Side-chain changes in a minibinder against maltose acetyltransferase

Target, maltose acetyltransferase from Alteromonadaceae (possibly a single domain): MTPLPFSDRSLPTLRAALPRCDEKGPYIDVINKADAPAKSKKQAMKALFTCHGPCWIEPVFCLSGNASVELGRFVFLNHNVTLIAEQNIRLGEGVFVGPGTIISTVPLDTGEVHPPVNMNNAPVTIGDNVWIGANAVIQPGVTIGDQAIVGAGAVVFDDVPANTTVAGSPATIRKK

Starting binder, 68 residues: RSVFEEVKEQLKKGELTIESVIEILKEVAENEKDEKIISLINNAINFIEPTRDKDLAIDSLEDMIKRQ

Here is the predicted structure of the unmutated complex.
């Protein structure tokens, strides 16, 4: 096997320029432990988030950024959900997030950012009783209204009105 | 003693299954007039159904008792 050239300096620079999962902290380790008792996960979630009642997070959960994450009661995050909280994230009561979904306050576009193109971090707010399908992406600055549905695989760039279903990439309102 | 408190105690004792708790909560919601309480019960049901964890169901019932 031919050794690959390694440049440790370029790897840290690349990681600093792109959002990544925050894998540090014993509380995330507790959430991701397969046999963790519900009480231990509850305590870990209270240390990581503002929780307004019972919530549940399936492994493998990824959290990065140091901004506030607020969860309403009866929030359920399915397997492999990623929160990128460089700005605040708020989930209302009864929100369900499907497996593999990313909610990001950092733009996930890998395109080049130039000074004339302002790629700003912005908070994400998700209302009550929203259902987000599997493998969706919620981009920065999006507000999702109460009782909205985000289809599986949707990439949401714009606000979603209450009682509205969106799907696709880019996500658009579904008629019917 | 509220229905939620009785259901919680029976679940703790192993006298109810989680599926029975869900069925009871659905019936309570159907007979309830207060839309805020109906929403609370339905959100709890939607949380309990996929998790099916006894401790989470007990926590959910405790939260409902405190909120009514």
């Amino acid at each position: 096997m031919t050794p690959l050239p390694f440049s440790d300096r370029s790897l840290p620079t690349l990681r600093a320029a792109l959002p990544r999962c925050d894998e540090k902290g014993p509380y995330i380790d507790v959430i991701n432990k397969a046999d963790a008792p519900a009480k231990s996960k509850k305590q870990a979630m209270k240390a990581l988030f503002t929780c307004h009642g019972p919530c549940w997070i399936e492994p493998v959960f990824c959290l990065s950024g140091n901004a506030s994450v607020e969860l309403g009661r009866f929030v359920f995050l399915n397997h492999n959900v990623t929160l990128i909280a460089e700005q605040n994230i708020r989930l209302g009561e009864g929100v369900f997030v499907g497996p593999g979904t990313i909610i990001s306050t950092v733009p996930l576009d890998t395109g080049e950012v130039h000074p004339p193109v302002n790629m700003n971090n912005a908070p994400v707010t998700i209302g009550d009783n929203v259902w987000i399908g599997a493998n969706a992406v919620i981009q920065p600055g999006v507000t999702i209204g109460d009782q909205a549905i985000v289809g599986a695989g949707a990439v949401v760039f714009d606000d979603v009105p209450a009682n509205t279903t969106v799907a696709g990439s880019p996500a658009t309102i579904r008629k019917k | 003693r509220s229905v939620f408190e009785e259901v919680k105690e029976q679940l703790k004792k192993g006298e109810l299954t989680i599926e029975s708790v869900i069925e009871i909560l659905k019936e309570v919601a159907e007979n309830e007039k207060d839309e805020k309480i109906i929403s609370l019960i339905n959100n709890a049901i939607n949380f309990i159904e996929p998790t099916r964890d006894k401790d989470l169901a007990i926590d959910s019932l405790e939260d409902m008792i405190k909120r009514q």

The site lay across target strands and loops, where W56, F74, F76, F96 and P54 offered nonpolar surface, with K42, R73, E93 and N129 nearby. The binder met it with helices 3 and 4. All structures and outcomes here were computed, and none was checked by experiment. Each mutant was built on and compared with the baseline, the best design up to that point.

The first mutant combined N43R, N46T and T51D in helix 3. N43 had rested on target F74 and hydrogen-bonded to E93 and N129, N46 had touched target F96, and T51 target W56 and F76. It seemed from the prediction that these changes left affinity far lower. No reliable pose emerged. A bulky arginine or a carboxylate against aromatic rings could have been responsible.

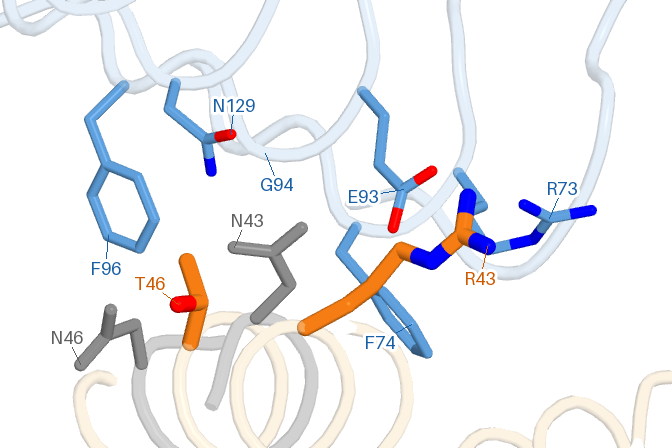
N43R and N46T laid onto the baseline pose near target F74, E93, F96 and N129, with old side chains gray, new ones orange and target residues blue. The close-ups each come from a single predicted structure, whose polar contacts are dashed; the description keeps to bonds found in a majority of the models.

F47E came with L56V. Binder F47 had lain against target P54, C55, W56, F74 and V75, and binder L56 against target W56. This binder was a much weaker predicted hit than the baseline and could not be placed with confidence. Putting a charge into that nonpolar patch was the likeliest cause, though the shorter valine may have contributed.

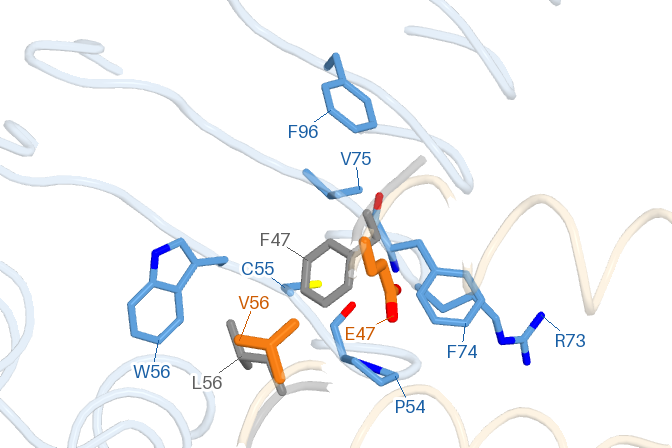
F47E and L56V overlaid on the baseline pose, with target P54, C55, W56, F74 and V75.

S39K, D55E and D59S were made together. S39 and D55 had only grazed target N129 and A38, respectively, while D59 had formed a salt bridge with target K42. The computed result was a loss of binding relative to the baseline. K39 and E55 remained marginal, and S59 just brushed target P54. Binder D53 gained contact with target W56, which apparently did not make up for the missing salt bridge.

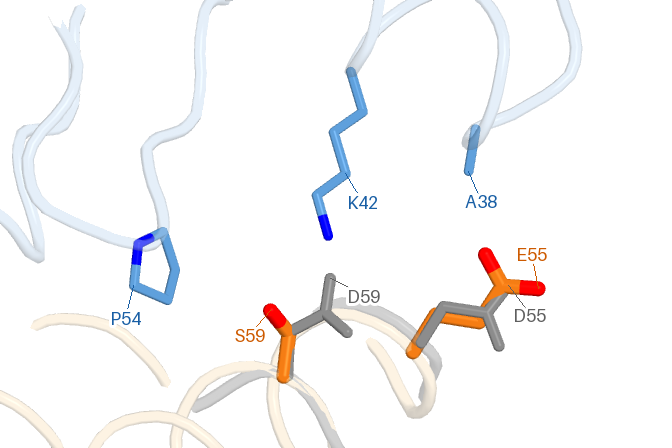
D59S and D55E with target A38, K42 and P54.

The next mutant carried S39H and N46D, where serine had skimmed target N129 and asparagine had leaned on target F96. According to the structural model, the pair sharply decreased binding. H39 hydrogen-bonded to N129 and binder D53 reached target W56, but D46 nearly lost F96. A carboxylate beside that ring was a plausible liability, although the contacts hardly explained so large a drop.

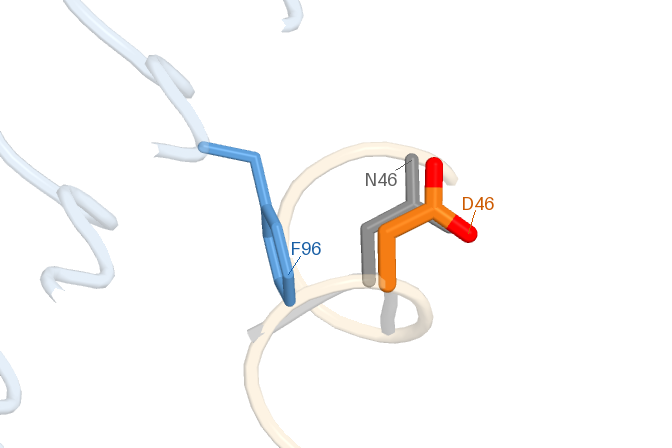
N46D beside target F96.

N43G and D63K replaced the asparagine that touched target F74, E93 and N129 and an aspartate that sat on target P54 and paired with R73. Introducing them brought a steep decline in predicted binding, with no trustworthy pose. Lysine would face a like charge in R73, and glycine tends to loosen helices, so either could have hurt.

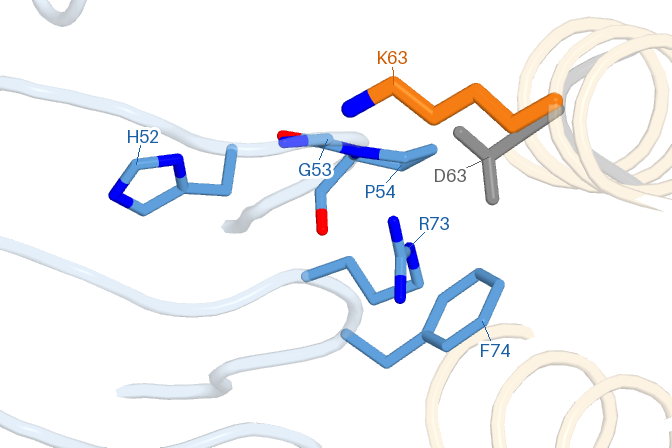
D63K laid onto the baseline pose near target P54, R73 and F74.

S60D and R67K both fell in helix 4. S60 had lightly touched target P54 and F74, while R67 had hydrogen-bonded to the backbone of target H52 and lain against R73 despite their like charges. Modelled affinity appeared to end up far lower, and the pose was uncertain. Aspartate may have been too polar for the spot beside F74, while lysine would have kept the repulsion with fewer ways to hydrogen-bond.

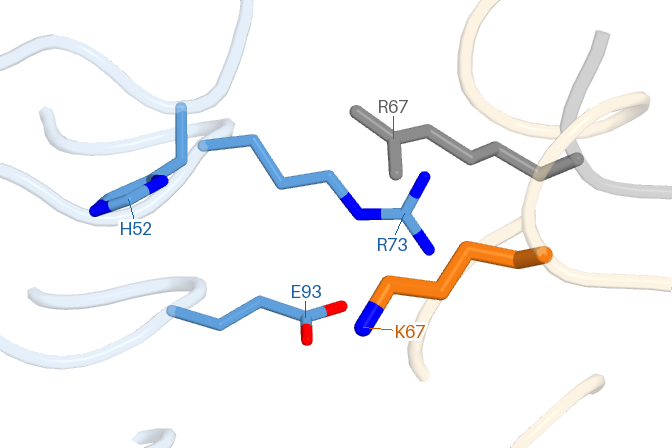
R67K with target H52, R73 and E93.

L56I and S60N altered the leucine on target W56 and the serine at the edge of target P54 and F74. The binder was a far weaker predicted hit, again without a dependable pose. Isoleucine branches closer to the backbone than leucine, and asparagine is larger than serine, so a poor fit at either position was possible.

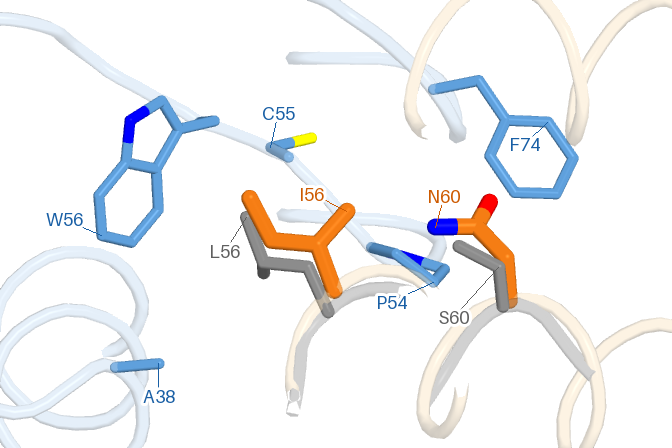
L56I and S60N overlaid on the baseline pose near target P54, W56 and F74.

L40E was paired with S60A. L40 had made only glancing contact with target R73, F74 and E93, as S60 had with target P54 and F74. In computed binding, the result was a gain over the baseline. E40 formed a salt bridge with R73, and A60 settled on F74. Binder N43 and D59 picked up target G94 and P54, respectively, while F47 lost target V75. Both the charge pairing and the small nonpolar methyl probably helped, and this mutant became the baseline.

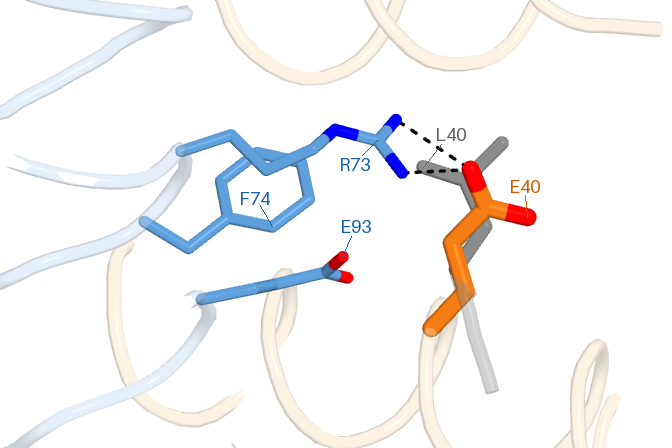
L40E with target R73, F74 and E93.

S20Q and P50S followed. S20, in helix 2, had no lasting target contact, while P50 had sat on target F76 and F96. According to the model, the changes increased binding. Q20 stayed clear of the target and S50 touched the same rings. Binder M64 gained target F74, while E40 lay less snugly on target R73 and came near the like-charged E93. Removing proline may have relaxed helix 3, though the contacts did not settle the cause. Both changes were carried forward.

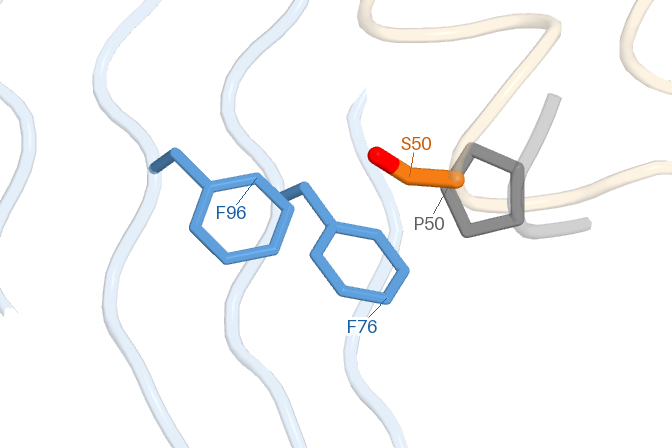
P50S with target F76 and F96.

S39L and F47Y replaced a serine that now hydrogen-bonded to target N129 and the phenylalanine on target P54, C55, W56 and F74. Introducing them gave no real shift in predicted binding. Y47 kept those contacts and added a hydrogen bond to the C55 backbone, but L39 only grazed target N129 and Q147. Binder N43 lost its bond to target E93, and A60 left F74. Gains and losses may have cancelled, and the baseline stood.

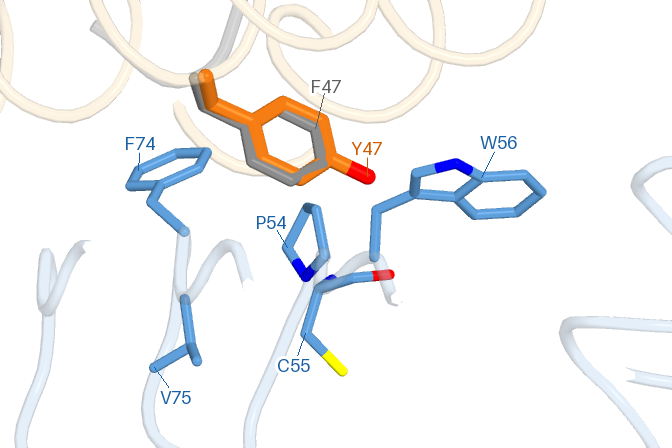
F47Y with target P54, C55, W56, F74 and V75.

L56E and R67N changed the leucine on target W56 and the arginine touching target H52 and R73. The pair seemed to leave modelled affinity lower. E56 and N67 still reached W56 and R73, respectively, and binder N46 touched target F96, but the H52 hydrogen bond and the contact of A60 with target F74 disappeared. Glutamate was probably a poorer partner than leucine for the tryptophan ring.

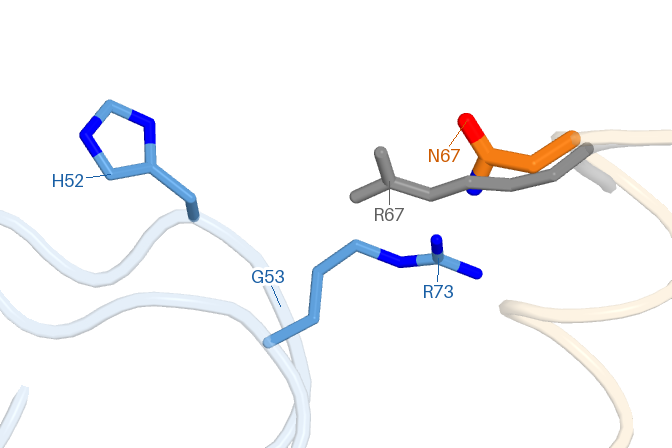
R67N with target H52, G53 and R73.

A60Y and R67Q replaced the alanine on target F74 and the same arginine beside target H52 and R73. This binder was a much weaker predicted hit, with no credible pose. Tyrosine may have been too large for the space alanine filled, though the glutamine's share was unknown.

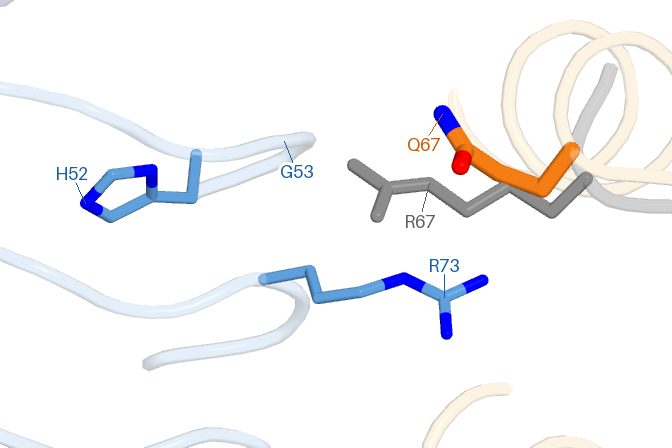
R67Q laid onto the baseline pose near target H52, G53 and R73.

Another mutant joined N43A, D55E and R67H. N43 had touched target F74 and G94 and hydrogen-bonded to E93 and N129, D55 had no stable contact, and R67 had engaged target H52 and R73. The computed result was a gain in binding. A43 kept only F74, H67 kept only R73, and E55 stayed free, so those hydrogen bonds were evidently dispensable. Alanine favors helices and a mostly neutral histidine would ease repulsion with R73, but neither effect was isolated. This mutant became the baseline.

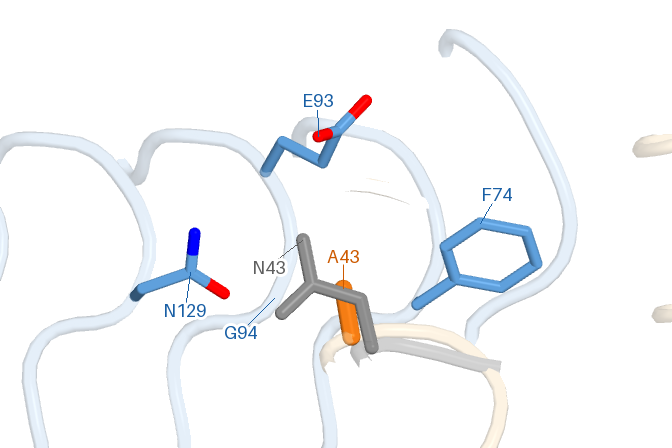
N43A with target F74, E93, G94 and N129.

S39Q and K66E changed the serine bonded to target N129 and a lysine with no regular target contact. According to the model, they left binding about the same, and they were not kept. Q39 merely brushed target N129 and Q147, and E66 stayed off the target, suggesting that the serine's hydrogen bond mattered little.

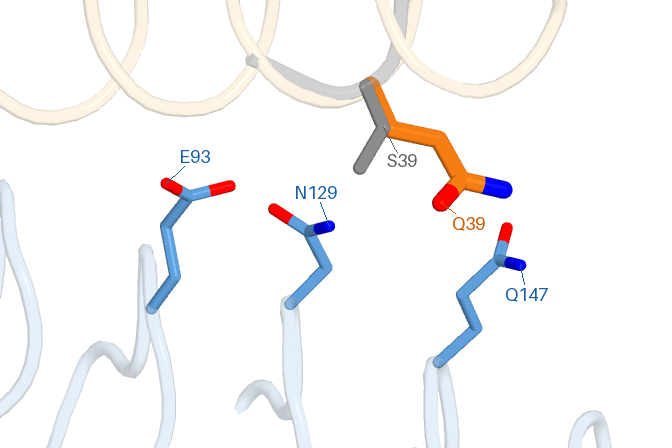
S39Q with target E93, N129 and Q147.

S39Q was also combined with E35K, again replacing the serine on target N129, along with a glutamate outside the interface. Introducing these produced no appreciable shift in predicted binding, and the baseline was retained. Q39 again skimmed target N129 and Q147, while K35 found no partner, so the charge reversal was probably too remote to matter.

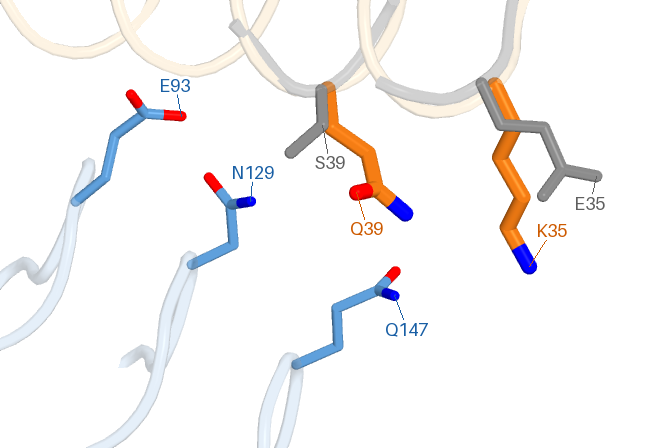
S39Q and E35K with target E93, N129 and Q147.

The best design overall carried S20Q, L40E, N43A, P50S, D55E, S60A and R67H. Its predicted binding was far better than that of the start, and its interface was modelled with confidence.

Final binder: RSVFEEVKEQLKKGELTIEQVIEILKEVAENEKDEKIISEINAAINFIESTRDKELAIDALEDMIKHQ

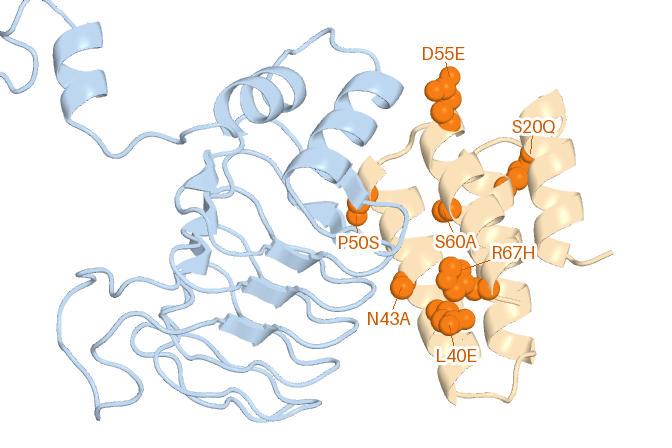
The whole final complex, with the target pale blue, the binder pale orange and side chains that differ from the start as orange spheres.

The predictions favored an aromatic residue at binder position 47, either phenylalanine or tyrosine, on the target patch around P54, W56 and F74. Around it they favored leucine at 56 and threonine at 51 against target W56, serine at 50 against target F76 and F96, and alanines at 43, 44 and 60 with methionine at 64 against target F74. Acidic binder residues suited the basic rim, with D59 meeting target K42, and E40 and D63 meeting target R73, beside which histidine fitted at binder position 67. Binder positions 35, 39 and 66 looked fairly tolerant.

The predictions disfavored mutants that put carboxylates against the target's rings at binder positions 46, 47, 51, 56 or 60, enlarged position 60 beyond alanine or serine, placed valine or isoleucine at 56, put arginine or glycine at 43, or removed the acids at 59 or 63. Because every mutant held several changes, these preferences were inferred from combinations.